Side-chain swaps in an antibody Fv against a Flavobacterium YcxB family protein

The target was a YcxB family protein from Flavobacterium, possibly a single domain of it (residues unprefixed): MKENFKNRIGVTSKLLFKEDVLEVFSKDIGSSELNFSGFENISEIKDYFFIALKTGLNIMIPKSEIKNVETLRDELKMITEKKGISFISELEWEWK

The starting Fv (heavy chain H:, light chain L:, each numbered sequentially) was: VH: EVQLVESGGGLVQPGGSLRLSCAASEISFRLTIMRWVRQAPGKGLEWVSDIDFYGSTDYADSVKGRFSISRDNSKNTMYLQMSDLRAEDTAVYYCARVSYISGELQVVWGQGTTVTVSS VL: DIQMTQSPASLSASVGDRVTISCQASQDVGRFLNWYQHKPGRAPKLLIFDATSLKTGVPSRFSGSGSGTHFTLTISSLQPEDIATYYCLQTRGYPPTFGGGTKVEIK

A model of the two together, with the target as the first chain:
Amino acid sequence: MKENFKNRIGVTSKLLFKEDVLEVFSKDIGSSELNFSGFENISEIKDYFFIALKTGLNIMIPKSEIKNVETLRDELKMITEKKGISFISELEWEWK
Amino acid sequence: EVQLVESGGGLVQPGGSLRLSCAASEISFRLTIMRWVRQAPGKGLEWVSDIDFYGSTDYADSVKGRFSISRDNSKNTMYLQMSDLRAEDTAVYYCARVSYISGELQVVWGQGTTVTVSS
Amino acid sequence: DIQMTQSPASLSASVGDRVTISCQASQDVGRFLNWYQHKPGRAPKLLIFDATSLKTGVPSRFSGSGSGTHFTLTISSLQPEDIATYYCLQTRGYPPTFGGGTKVEIK
């Protein structure tokens, strides 16, 4: 895990996969579209997925807001497979 | 269980065209890669083309401009339109479906269809 | 394009022998390296993904190692049903590229 996850774009409540983009909806902010070409890596810990952007920002996806976490993990891994970027699973990681 | 069935192979003259089909037995997850791989007689495996769920396509340099991959999600079918066929395109063509299921990479293959380009 | 150089091109070994097949990438492919088994008249079969991860249902005598540019597939005790051609495939970048293959035969 990177040392600072506090540089995040809102808490994500809905995801929609589209052509080469991920549409992200935050309850308090609305929606945005993220090009897959802008992804640096994808990671997970016990309760979250993170999408690291090449800009240095991270999208935080709480697993509690996801209907099927296993399906989302598989979809995120397919993005990392297609783009040749890392998928990093740290299920034992703890906040410090 | 996903099963893939190729069809549309056959004998064709140089300069001719064929359309290969790859039908899947069930609706795939939204994020899959569909792939064509070929094996010419006496040669190894060669990647030909990919199409992902988003419609992004990629081609080997040897077929770029002559082959066109497409998919019809309503029919669970992928196509390879081959044009301006040459002797070196003679091969067994396999389709494959690439996905992750429960954290494990899954690659499902068809049995292959033979394309022969000959005068 | 990333070239995959596979060696040896062929080998002949006895039942029970340890067999090692190597694959060298022209560029760093990280762990994006898969191993396939291909028997005549059959579709290819994925054995190893992410360089070292054994597919469910593949016998434990198969193992993969390496990262970056040098990878190996090992069969710890060769069996008659392992007669096949083995291919590495890099998927780090497009185009995905196969190694030239290693034909494994029983003496």

All structures and changes in binding were predicted by a computational model, and none was measured.

The first candidate combined H:S99H and H:Y100L in CDR-H3 with L:R92T in CDR-L3, and its predicted affinity was far lower than that of the start. H:Y100 had rested against D74, K77 and M78 on a target helix, H:S99 had grazed M78, and L:R92 had hydrogen-bonded to the G84 backbone. The variant could not be placed reliably, so loss of the aromatic ring was only one possible cause.

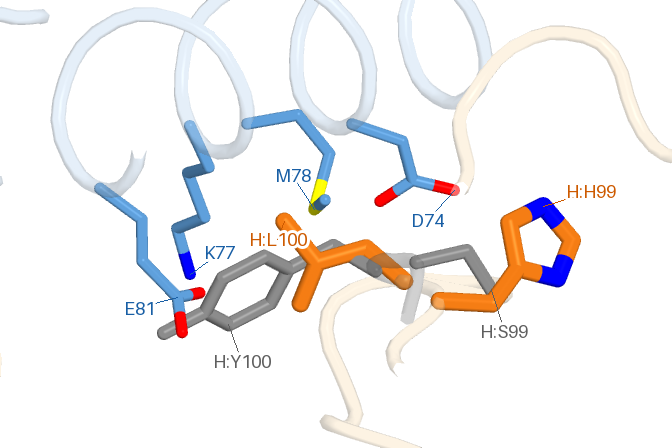
H:Y100L and H:S99H near D74, K77, M78 and E81, with old side chains gray, new ones orange and target residues blue. These views use one predicted model apiece and draw its polar contacts as dashes; the description keeps to bonds found in a majority of the models.

Pairing H:Y100H with H:G103Y in CDR-H3 had a strongly negative predicted effect. The backbone of H:G103 had formed hydrogen bonds to D74 and K77, a close approach that a bulky side chain might obstruct. No dependable complex emerged to confirm this.

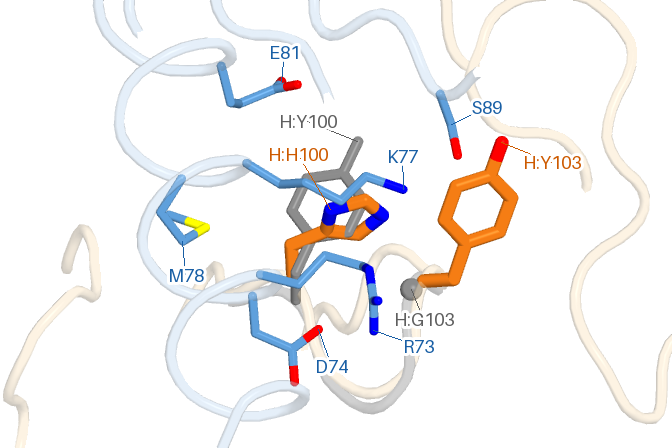
H:Y100H and H:G103Y laid onto the earlier pose, beside D74, K77 and M78.

With H:G103Q and the CDR-L3 swap L:Y94N, the modelled interaction became much weaker. The binding geometry was uncertain even though H:Y100 remained. Losing either the glycine or the L:Y94 ring, which had lain against K82, could have been responsible.

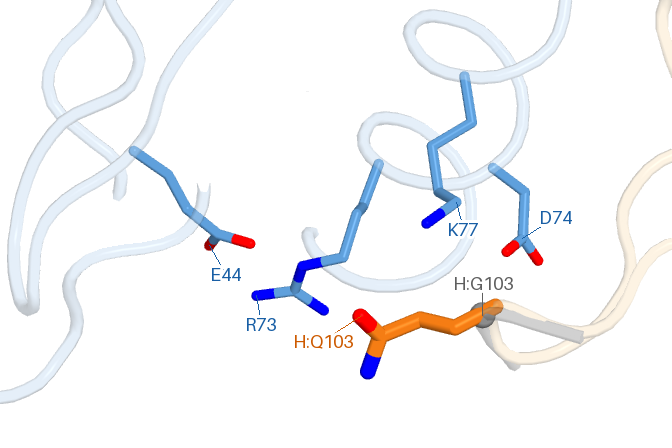
H:G103Q with target residues E44, R73, D74 and K77.

A candidate carrying H:Y54F in CDR-H2 and H:S102H in CDR-H3 was superior by the score and became the running best. Without its hydroxyl, the H:54 ring still met K18, E19 and F36, though not F17, and neighbouring H:F53 gained contact with I79. H:H102 preserved the backbone hydrogen bond to D74. Better nonpolar packing by CDR-H2 was a plausible explanation, but the swaps were not tested separately.

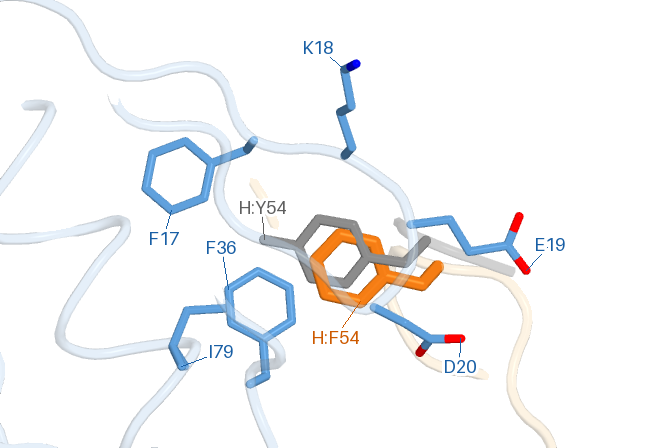
H:Y54F among F17, K18, E19, F36 and I79.

Adding H:T32I in CDR-H1 gave higher predicted affinity, and the swap was carried forward. Isoleucine, like threonine, only brushed M78, so its own contacts did not explain the gain. Across the interface, L:F32 in CDR-L1 newly reached T80, suggesting a small adjustment in how the Fv sat.

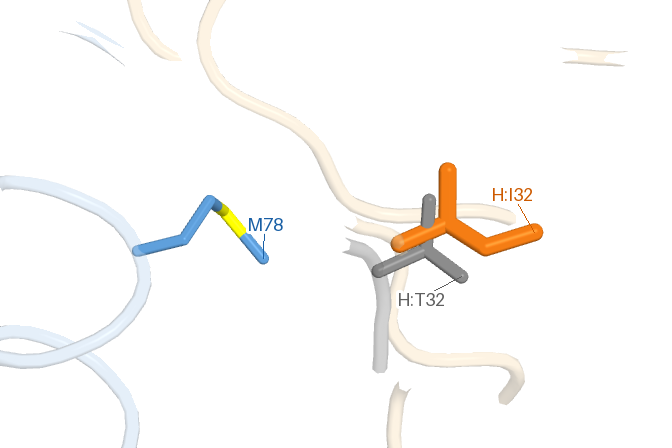
H:T32I beside target residue M78.

The next candidate introduced H:L31M in CDR-H1, H:I101E in CDR-H3 and L:R92K in CDR-L3; the predicted effect was positive, and all three entered the running best. Leucine had contacted E75 and M78, whereas methionine also reached F17 and I79, perhaps because its flexible, unbranched chain fitted further into this hydrophobic patch. H:E101 remained at the fringe of D74, and L:K92 kept both the packing and the backbone hydrogen bond at G84. Methionine made the clearest structural difference, although the gain belonged to the set.

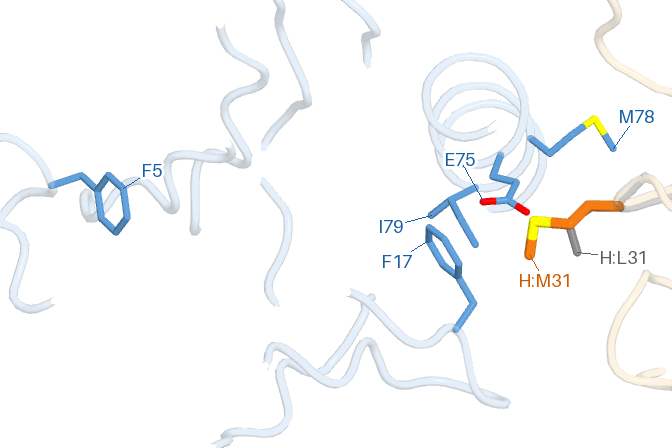
H:L31M with F17, E75, M78 and I79.

L:T91P in CDR-L3 left predicted affinity essentially unchanged and was not adopted. Proline gave up the threonine's hydrogen bond to E81, and packing was lost between H:I33 and K82, L:F32 and T80, and L:K92 and G84. A new contact from H:Y100 to E81 may have compensated, and the hydrogen bond appeared dispensable.

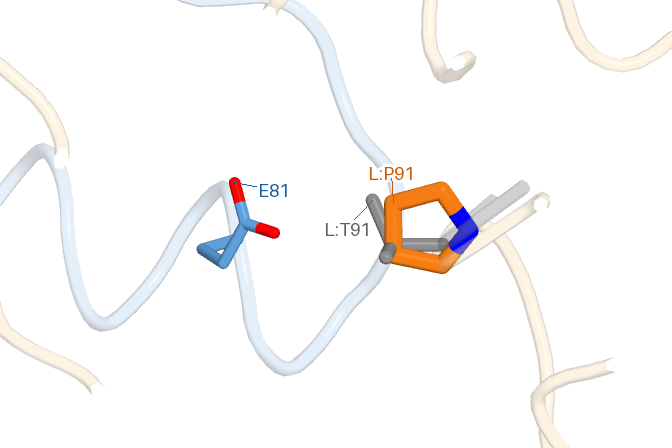
L:T91P next to target residue E81.

Together, H:S56Q in CDR-H2 and H:Y100D were far inferior to the running best by the score. H:S56 had been marginal to E19 and K82, whereas H:Y100 had covered part of the helix. Aspartate would remove that cover and put a negative charge near D74 and E81, a likely penalty, although no reliable pose was obtained.

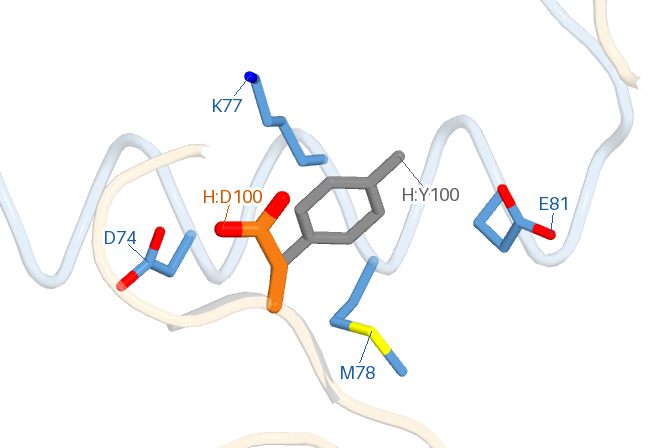
H:Y100D superimposed on the earlier pose, with D74, K77, M78 and E81.

Introducing H:M31N, H:I32F and H:H102T greatly weakened the modelled interaction. The shorter, polar asparagine retained E75 and M78 but lost F17 and I79. H:F53 also withdrew from M78 and I79, and H:D52 no longer packed against K82. Since H:F32 still only skimmed M78 and H:T102 kept the backbone bond to D74, eroded hydrophobic packing seemed the likeliest cause.

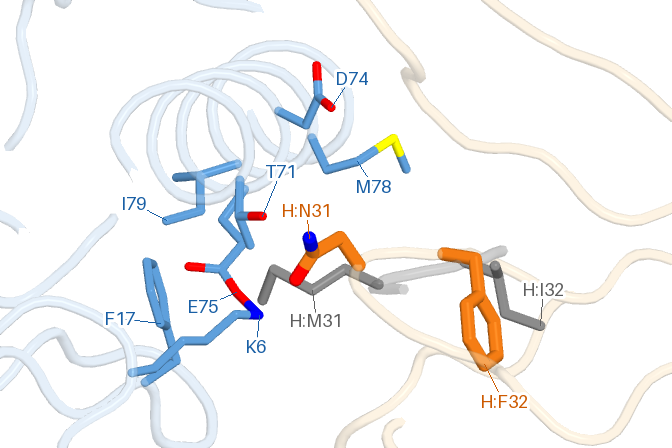
H:M31N and H:I32F near F17, E75, M78 and I79.

For H:Y100W with H:H102N, predicted affinity was lower. Tryptophan maintained the tyrosine's contacts and added a hydrogen bond to E81, while H:N102 still bonded to D74 through its backbone. However, H:G103 lost its bond to K77 and H:M31 lost F17, suggesting that the larger ring was accommodated at a cost elsewhere.

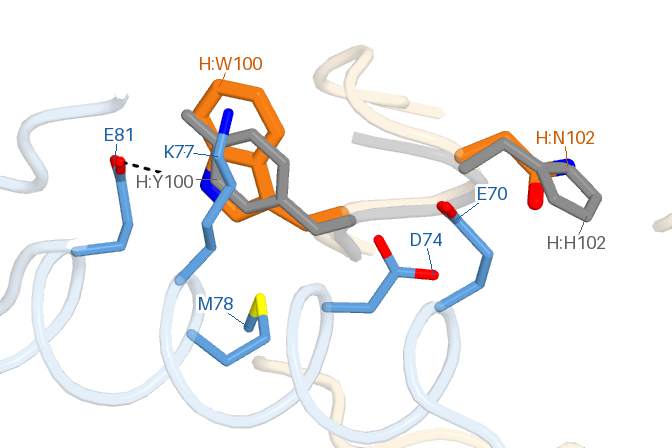
H:Y100W and H:H102N alongside D74, K77, M78 and E81.

The candidate joining H:D52N in CDR-H2 to H:Y100I and H:G103D had a large negative predicted effect. These swaps removed the charge behind a salt bridge to K82, took away the ring on the helix, and put an acid where glycine had approached D74. Any of them might have contributed, and the new contacts could not be modelled with confidence.

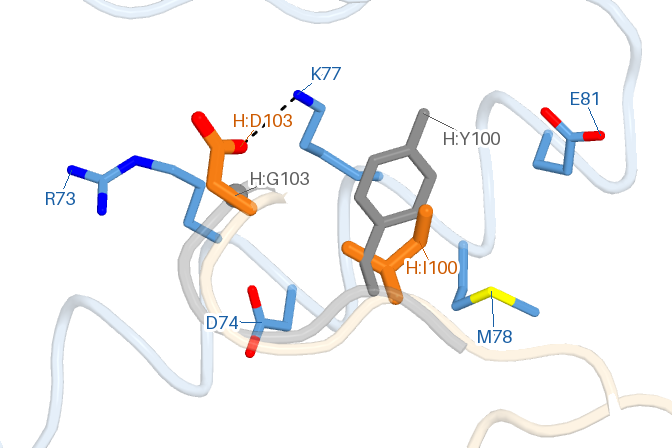
H:Y100I and H:G103D with R73, D74, K77 and M78.

H:Y100W, this time accompanied by H:H102S, was inferior by the score. Tryptophan again bonded to E81 and lay against K77 and M78, but it left D74. Although H:S102 kept its backbone bond, H:G103 lost its bonds to both D74 and K77, and H:M31 parted from F17. The recurring losses pointed to tryptophan, but both candidates containing it had also lost H:H102.

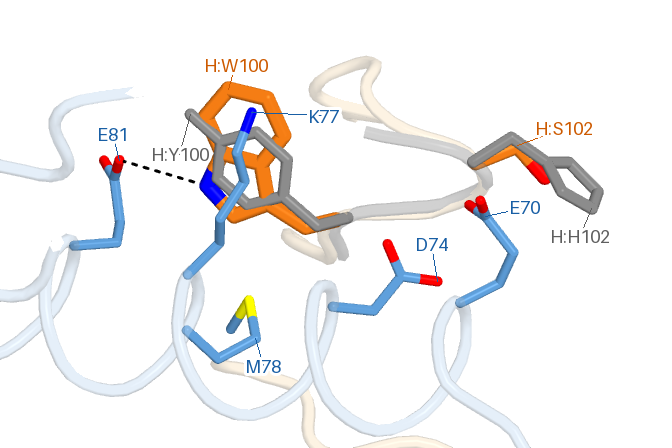
H:Y100W and H:H102S beside D74, K77, M78 and E81.

After H:R30F in CDR-H1 and H:D52E, predicted affinity was much lower. Phenylalanine exchanged the arginine's salt bridge to D74 for contact with F17. Glutamate still paired with K82, but its longer chain brought negative charge close to D20, and H:I33 lost contact with K82. The missing attraction and the new repulsion may both have mattered.

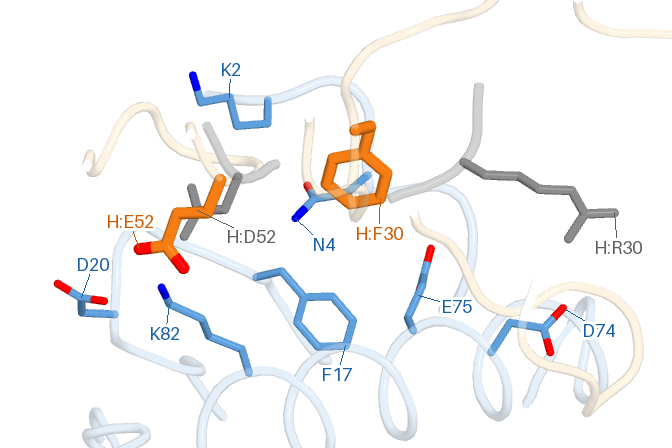
H:D52E and H:R30F with F17, D20, D74 and K82.

Combining H:I33V in CDR-H1 with H:D52G and H:F53T made the modelled interaction weaker. Valine preserved contact with M78 and K82, but glycine abandoned the K82 salt bridge, and threonine lost the ring's packing against M78, I79 and K82. K82 also lost its salt bridge with H:D58 and its contact with L:Y94, while H:F54 left F36. New interactions of H:R30 with E75 and H:M31 with F36 apparently did not make up the difference.

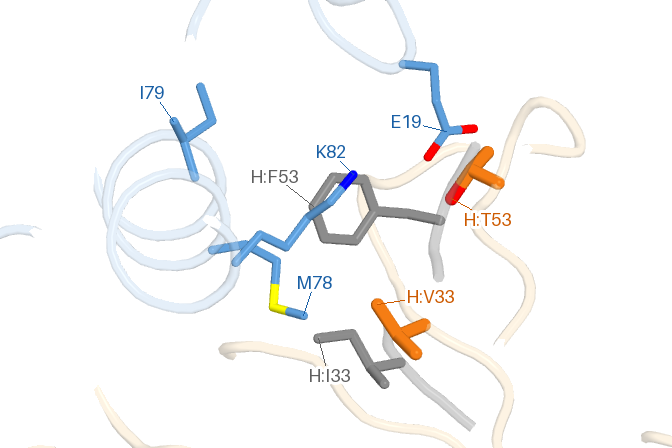
H:F53T and H:I33V near E19, M78, I79 and K82.

A further candidate made the reversions H:F54Y and H:H102S alongside H:S99K, with a negative predicted effect. H:F54 by then contacted F17, K18, E19 and F36, of which tyrosine kept only E19 and F36. H:M31 lost F17, H:F53 lost I79, and the H:R30 salt bridge moved from D74 to E75. Contacts at H:99 and H:102 were unchanged, which was consistent with the hydroxyl disturbing the nonpolar patch, without proving it.

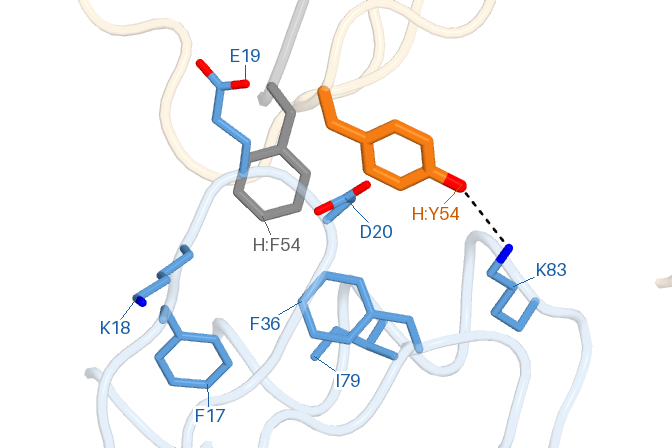
H:F54Y among F17, K18, E19, F36 and I79.

On its own, H:S99T was about level with the running best by the score and was not retained. Both small hydroxyl side chains scarcely reached M78, so the added methyl group presumably had little to engage.

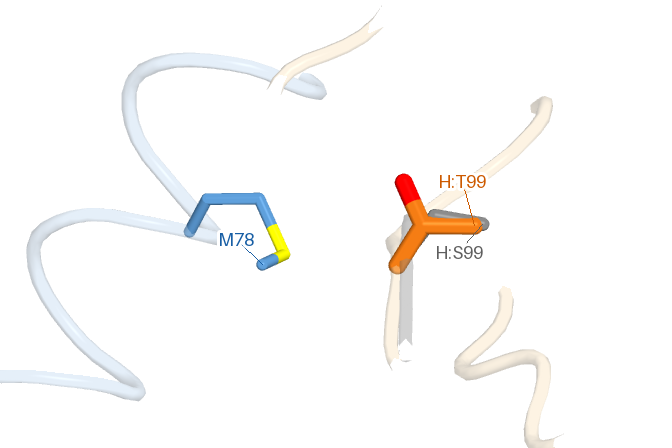
H:S99T beside target residue M78.

The best design overall was the sixth candidate, which carried H:L31M, H:T32I, H:Y54F, H:I101E, H:S102H and L:R92K. Its interface was modelled with confidence, and its predicted affinity was far higher than that of the start.

Its sequence was: VH: EVQLVESGGGLVQPGGSLRLSCAASEISFRMIIMRWVRQAPGKGLEWVSDIDFFGSTDYADSVKGRFSISRDNSKNTMYLQMSDLRAEDTAVYYCARVSYEHGELQVVWGQGTTVTVSS VL: DIQMTQSPASLSASVGDRVTISCQASQDVGRFLNWYQHKPGRAPKLLIFDATSLKTGVPSRFSGSGSGTHFTLTISSLQPEDIATYYCLQTKGYPPTFGGGTKVEIK

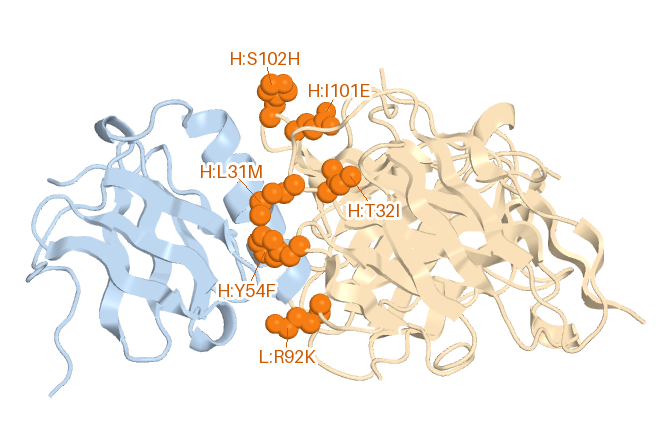
The final complex, with the target pale blue, the binder pale orange and side chains differing from the start as orange spheres.

Against this target, the predictions favored nonpolar coverage of F17, F36, M78 and I79, supplied by a flexible methionine at H:31 and phenylalanines at H:53 and H:54. Isoleucine at H:32 helped despite little direct contact and was the only gain isolated to one swap. Around this patch, the preferred designs offered complementary charges, with H:R30 facing D74 and H:D52 and H:D58 facing K82. Along the helix they kept tyrosine at H:100 and backbone hydrogen bonds from histidine at H:102 and glycine at H:103, while L:F32, L:K92 and L:Y94 covered the stretch from T80 to I85.

The predictions disfavored candidates that replaced H:Y100 with either smaller or larger residues, gave H:103 a side chain, put small polar residues at H:31 or H:53, or removed or lengthened the acid at H:52, although each of these warnings rested on combined swaps. Threonine at H:99 and proline at L:91 were tolerated. In general, preserving the close fit of CDR-H3 and the hydrophobic patch appeared to count for more than adding a hydrogen bond to E81.